Minibinder variants against archaeal ribonuclease P protein component 4

An arginine in a loop of the target, archaeal ribonuclease P protein component 4, met the starting minibinder in two ways: its backbone formed a hydrogen bond with a binder histidine, and the residue also packed against a binder isoleucine. Around it lay strands bearing nonpolar side chains and loops rich in proline and basic residues. All structures and outcomes described here were predicted by computation, and none was measured.

Target sequence: MGRRHVGKRDAKDIARERIETLFGLAEKEALGGSTARAKRYVTLALRLGERHKVRAGHKRTYCPSCYAFFTPPKNLRVRTHNGRVSMTCLECGHIIRYPVKRPRA

Starting binder, 81 residues: MSPVSAAIKFIKINLKKMGKKPLSKKQEEALRKKFEKYSNDEKISVVIHRFIAAMGDDNVSKRNKRILRHAFFDALDVLQQ

The binder made most of its contacts through its third and fourth helices. On helix 3, His49 and Ile52 engaged that arginine, target Arg60, while Ser45 and Ile48 rested on the strands. Helix 4 lay along the target loop from Val100 to Pro103. Each trial made one mutation in the working design, meaning the best design up to that point, and was judged against it.

In trial 1, D77G was predicted to weaken binding greatly. Asp77, on binder helix 4, had formed a salt bridge with target Arg102, and the glycine variant could not be placed on the target with confidence. Glycine removes the charge and also tends to destabilize helices, so either effect may have contributed.

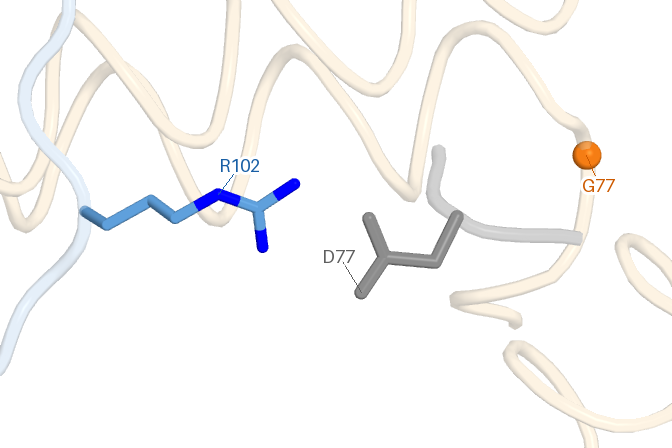
D77G near target Arg102, with the variant laid onto the earlier pose; close-ups show the old side chain in gray, the new one in orange and target residues in blue. Throughout, dashed lines are the polar contacts of just the one model drawn; some don't hold up in repeat predictions, and the text doesn't count them.

Trial 2 tested I48F, which gave a far poorer predicted binder. Ile48 on helix 3 had packed against Val78, Thr80 and Val85 of the target strands. No reliable pose emerged with phenylalanine. A plausible reading was that the large, rigid ring did not fit between the helix and the strands.

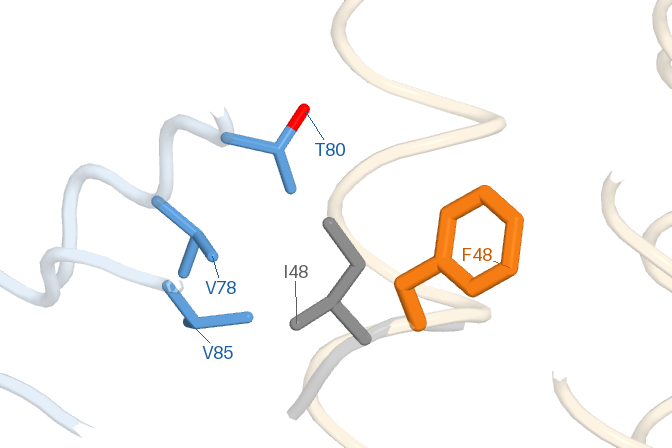
I48F superimposed on the earlier pose, with target Val78, Thr80 and Val85.

The mutation in trial 3, E42K, was computed to be strongly unfavorable. Glu42 on helix 3 had rested against target Pro73, and with lysine the binder's placement became uncertain. That packing contact hardly explained so large an effect, although turning a negative charge positive could have brought repulsion from this very basic target.

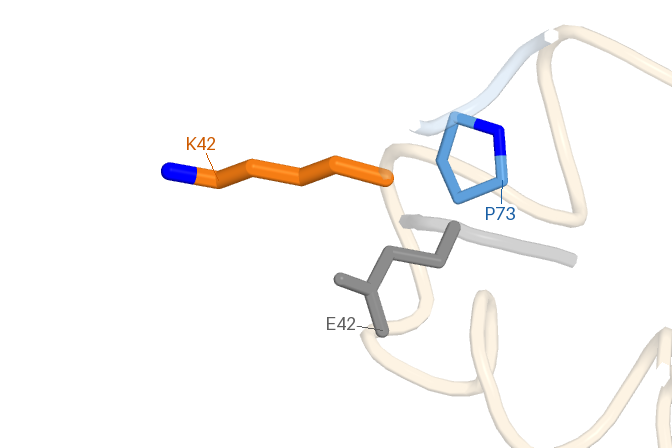
E42K beside target Pro73, shown in the earlier design's pose.

With D77E in trial 4, the binder was predicted to bind far more weakly. Glutamate kept the charge that Asp77 had offered target Arg102, yet the complex had no dependable arrangement. Taken with the glycine variant, this suggested that the position needed the shorter reach of aspartate as well as its charge.

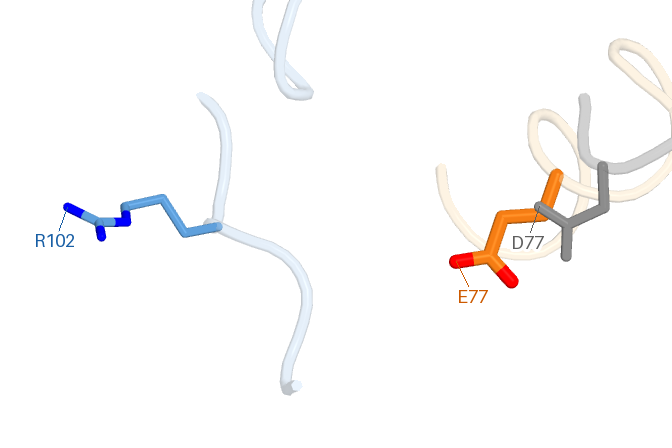
D77E with target Arg102.

Trial 5 introduced D58N and was predicted to diminish binding sharply. Asp58, in a binder loop, had made a salt bridge with target Arg55, and the variant had no trustworthy pose. Asparagine is close to aspartate in size but neutral, which pointed to the lost charge as the likely cause.

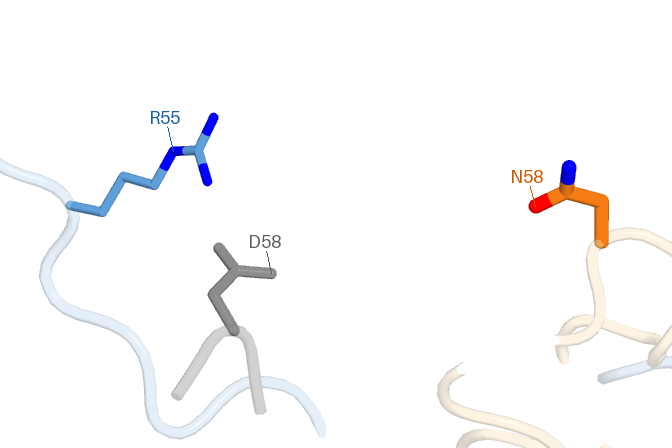
D58N overlaid on the earlier pose, next to target Arg55.

In trial 6, F72W was computed to be highly unfavorable. Phe72 on helix 4 had packed against target Val100, whereas the tryptophan variant could not be positioned reliably. Both side chains are aromatic, so the greater bulk of the indole may have been the difficulty.

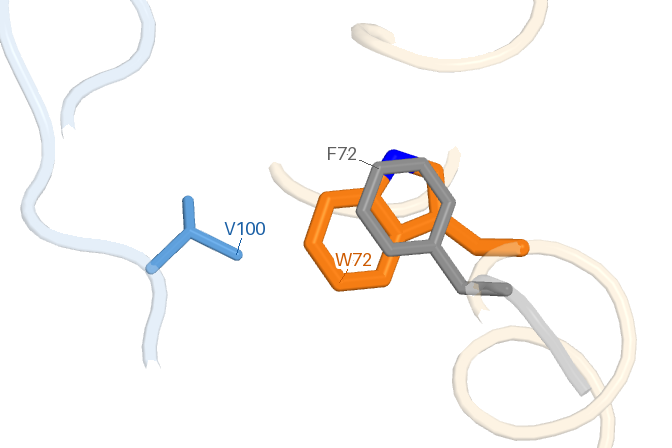
F72W and target Val100, with the variant set onto the earlier pose.

I52G, in trial 7, made a much poorer predicted binder. Ile52 on helix 3 had nestled among target Arg60, Val85, Met87 and Tyr98, while glycine only grazed Lys59, Arg60 and Tyr98. Binder Val46 gained packing on target Pro72, and binder His49 on target Thr61, but these apparently could not make up for emptying a largely hydrophobic patch. The starting sequence remained the working design.

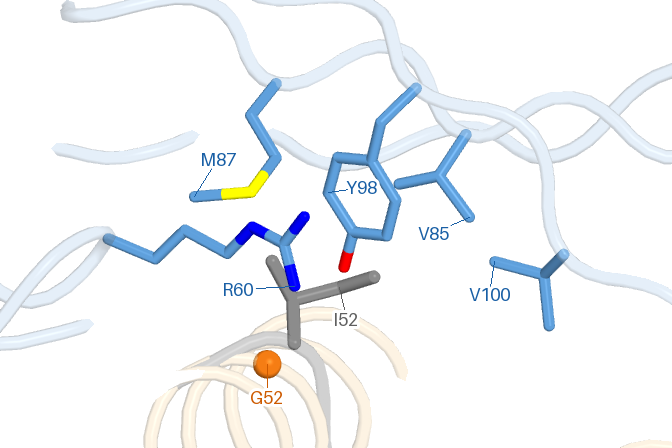
I52G among target Arg60, Val85, Met87, Tyr98 and Val100.

Trial 8 tested F72Y, which was predicted to strengthen binding. Tyr72 packed against target Val100 just as phenylalanine had, so the contacts did not explain the gain. Tyrosine keeps the same ring and adds a hydroxyl, which may have suited a partly polar environment without the width of tryptophan. F72Y was carried into the working design.

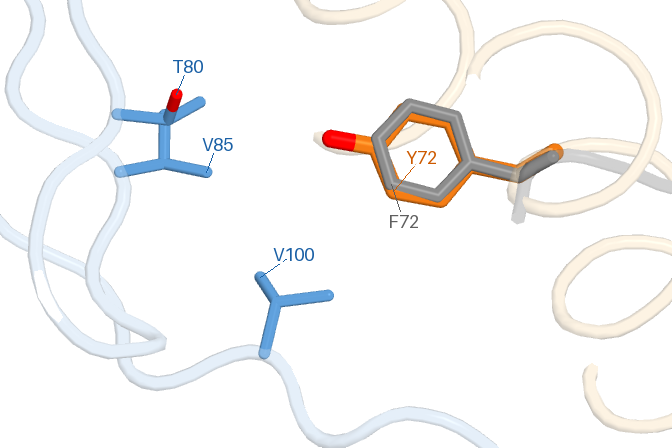
F72Y with target Thr80, Val85 and Val100.

The mutation in trial 9, A53E, was predicted to weaken binding severely. Ala53 on helix 3 had packed against target Arg60, but glutamate found no stable partner and the binder shifted. Binder Ile52 came away from target Val85, and binder Asp58 lost a salt bridge that it made with target Lys59 in the working design. An acid near an arginine might seem attractive, but this spot was probably too confined for a long, charged side chain.

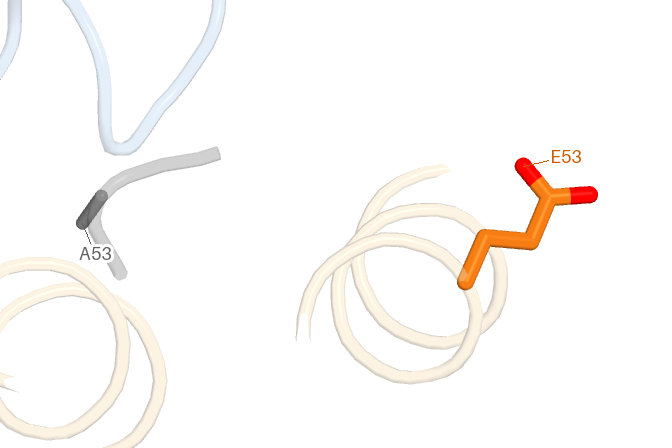
A53E with the old binder laid onto the new pose and no target residue near enough to draw.

With A53V in trial 10, the binder was predicted to bind more tightly. Valine kept the packing on target Arg60 and extended it to Thr61, and binder Ser45 gained contact with target Pro73. A small increase in nonpolar volume seemed to fill space that alanine had left open, with no charge to bury. The working design now held F72Y and A53V.

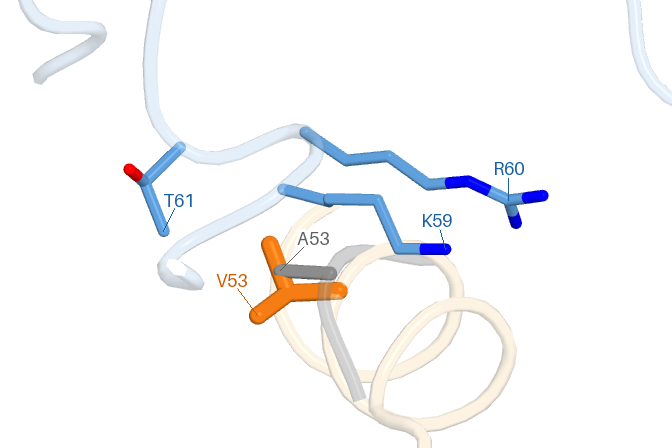
A53V beside target Lys59, Arg60 and Thr61.

Trial 11 introduced H70E and left predicted binding about the same. On helix 4, glutamate packed against target Pro103 as histidine had, while binder Arg69 lost its hydrogen bond to the backbone of target Lys101. The added acid formed no salt bridge, which suggested that negative charge alone was not enough to help. The mutation was not kept.

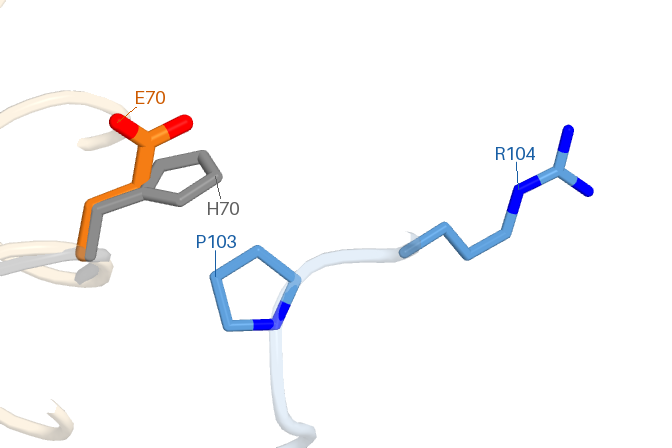
H70E near target Pro103 and Arg104.

In trial 12, H70N was computed to be roughly neutral. Asparagine only brushed target Pro103, and the bond from binder Arg69 to target Lys101 again disappeared. Neither that bond nor close packing at position 70 appeared to contribute much, and His70 stayed.

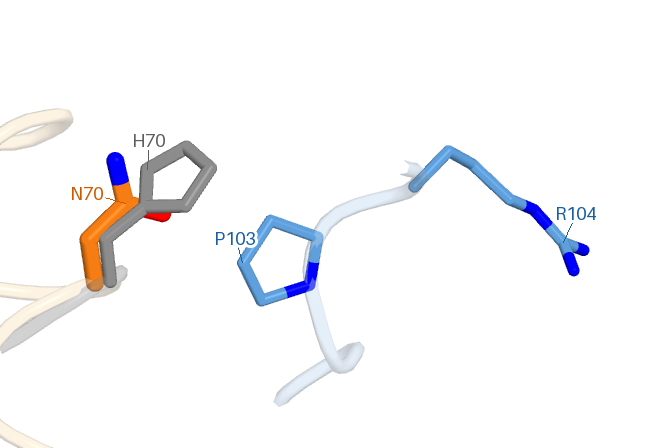
H70N with target Pro103 and Arg104.

R69A, in trial 13, made little difference to predicted binding. Arg69 on helix 4 had bonded to the backbone of target Lys101 and packed against Pro103, and alanine retained only the packing. This more direct removal supported the view that the hydrogen bond was dispensable. The working design kept Arg69.

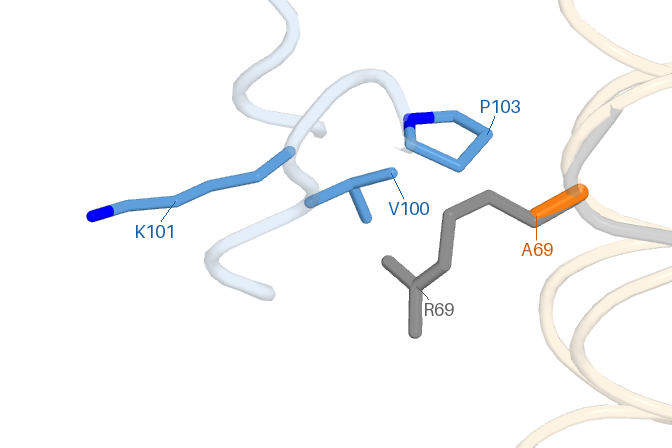
R69A alongside target Val100, Lys101 and Pro103.

Trial 14 tested V53N, which was predicted to diminish binding greatly. Val53 had sat against target Arg60 and Thr61, and the asparagine variant yielded no convincing pose. Asparagine is not much larger than valine, but its amide needs hydrogen-bond partners when shielded from water. Together with the glutamate result, this implied a preference for compact, nonpolar side chains at position 53.

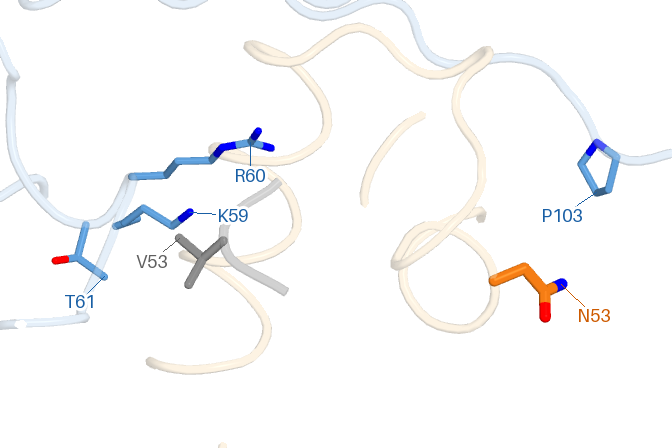
V53N placed on the earlier pose, with target Lys59, Arg60, Thr61 and Pro103.

With Y72T in trial 15, the binder was predicted to bind about as tightly as before. Tyr72 had packed against target Val100, whereas threonine made no lasting contact, and binder Ile52 lost its packing on target Val85. A ring at position 72 therefore seemed unnecessary. Threonine and tyrosine share a hydroxyl, but the contacts did not show why they fared alike. Tyr72 was retained.

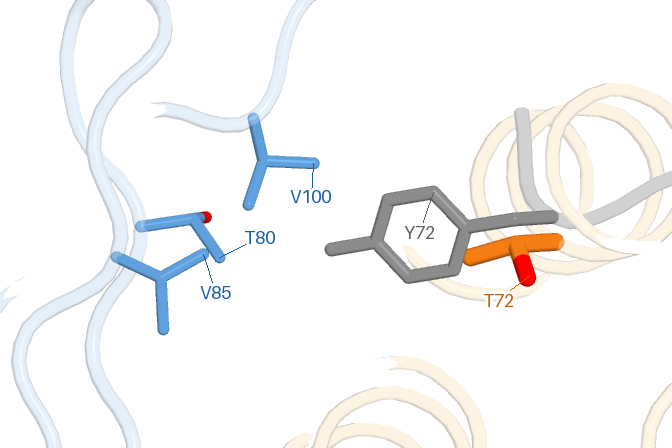
Y72T with target Thr80, Val85 and Val100.

The mutation in trial 16, I48G, was predicted to boost binding. Glycine gave up the packing of Ile48 on target Val78, Thr80 and Val85, keeping only a faint contact with Val78. Elsewhere on helix 3, Asp41 gained a backbone hydrogen bond and packing with target Arg79, and Ser45 moved its packing from target Val78 to Arg77. Removing the side chain may have let the helix settle more closely along that strand, an inference that also fitted the poor result with the bulkier phenylalanine. I48G joined the working design.

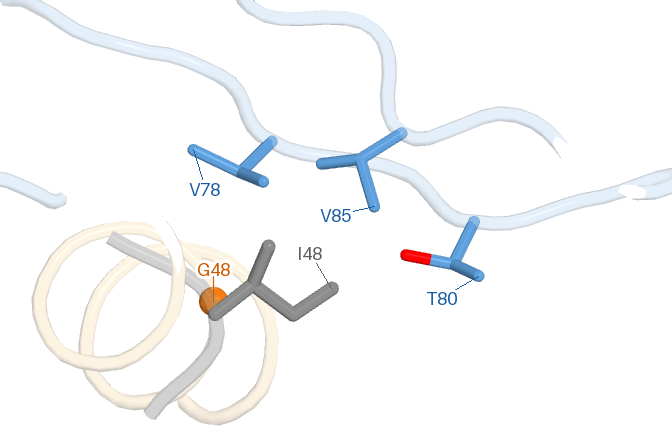
I48G facing target Val78, Thr80 and Val85.

Trial 17 introduced M55F, with no appreciable change in predicted binding. Met55 on helix 3 had scarcely reached target Arg60, while phenylalanine packed against target Val100. Other binder side chains already met that valine, so another ring may have had little to add. The mutation was set aside.

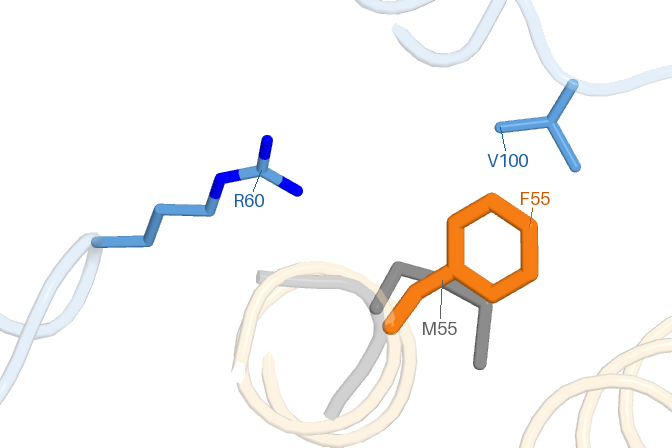
M55F with target Arg60 and Val100.

In trial 18, G56F was computed to be neither favorable nor unfavorable. Gly56 on helix 3 had made a backbone hydrogen bond to target Lys59, and phenylalanine instead packed against Lys59, Arg60 and Tyr98. Binder His49 lost contact with target Met87, and binder Ile52 lost its backbone hydrogen bond to target Arg60. The gains and losses plausibly cancelled, and Gly56 stayed.

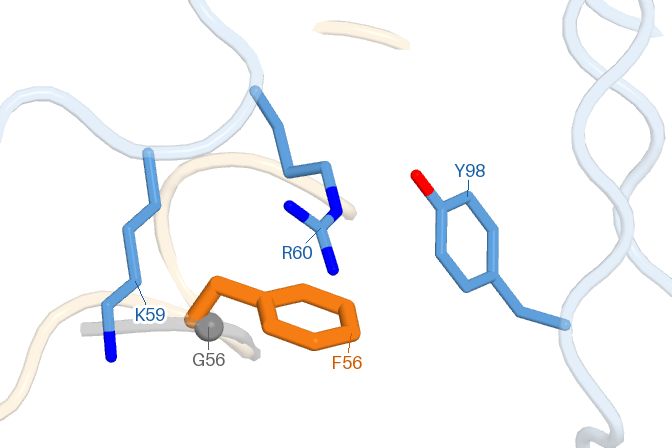
G56F beside target Lys59, Arg60 and Tyr98.

V46Y, in trial 19, gave a comparable predicted binder. Val46 on helix 3 had packed against target Pro72, and tyrosine only skimmed Pro72 and Pro73. The position seemed to lie at the rim of the interface, where a large side chain could be accommodated without contributing. The mutation was not adopted.

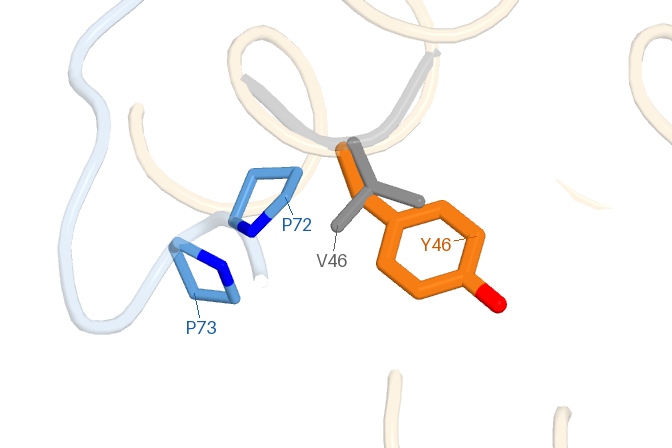
V46Y near target Pro72 and Pro73.

The best design overall was the one from trial 16, which combined I48G, A53V and F72Y and was predicted to bind far more tightly than the start.

Final binder: MSPVSAAIKFIKINLKKMGKKPLSKKQEEALRKKFEKYSNDEKISVVGHRFIVAMGDDNVSKRNKRILRHAYFDALDVLQQ

Its interface was modelled with confidence. Helix 3 ran from target Arg79, which was hydrogen-bonded by binder Asp41 and Ser45, to the target loop containing Lys59, Arg60 and Thr61. On helix 4, Tyr72 now packed against target Thr80 and formed a hydrogen bond with it. Binder Phe73 and Leu76 also touched that threonine, and binder Gln80 bonded to its backbone.

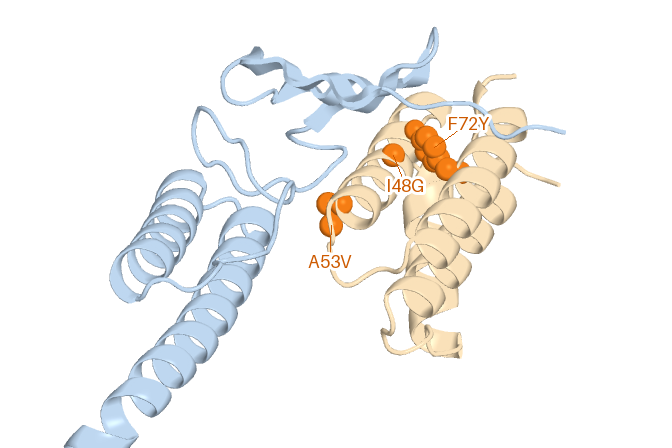
The whole final complex, with the target in pale blue, the binder in pale orange and the side chains that differ from the start as orange spheres.

For this target, the predictions favored a closely fitted, largely nonpolar center on helix 3. Binder Ile52 covered the patch formed by target Arg60, Val85, Met87 and Tyr98, and stripping it to glycine was costly. Position 53 did best with valine and poorly with an acid or amide, while position 48 did best with glycine, apparently because the helix benefited from room against the strands. Binder His49, which bonded to the backbone of target Arg60, and binder Phe73, which lay along target Val100 to Pro103, made broad contacts but were never mutated, so their importance remained an inference.

Around that center, the predictions favored keeping the binder's acids: Asp58 opposite target Arg55, Asp77 opposite target Arg102, and Glu42 near target Pro73. Tyrosine suited position 72, with threonine about as good, and the mutations tried at binder positions 46, 55, 56, 69 and 70 mattered little. The changes to avoid were neutralizing Asp58, removing or lengthening the side chain of Asp77, reversing the charge at position 42, emptying position 52, making position 53 polar, and placing phenylalanine at 48 or tryptophan at 72.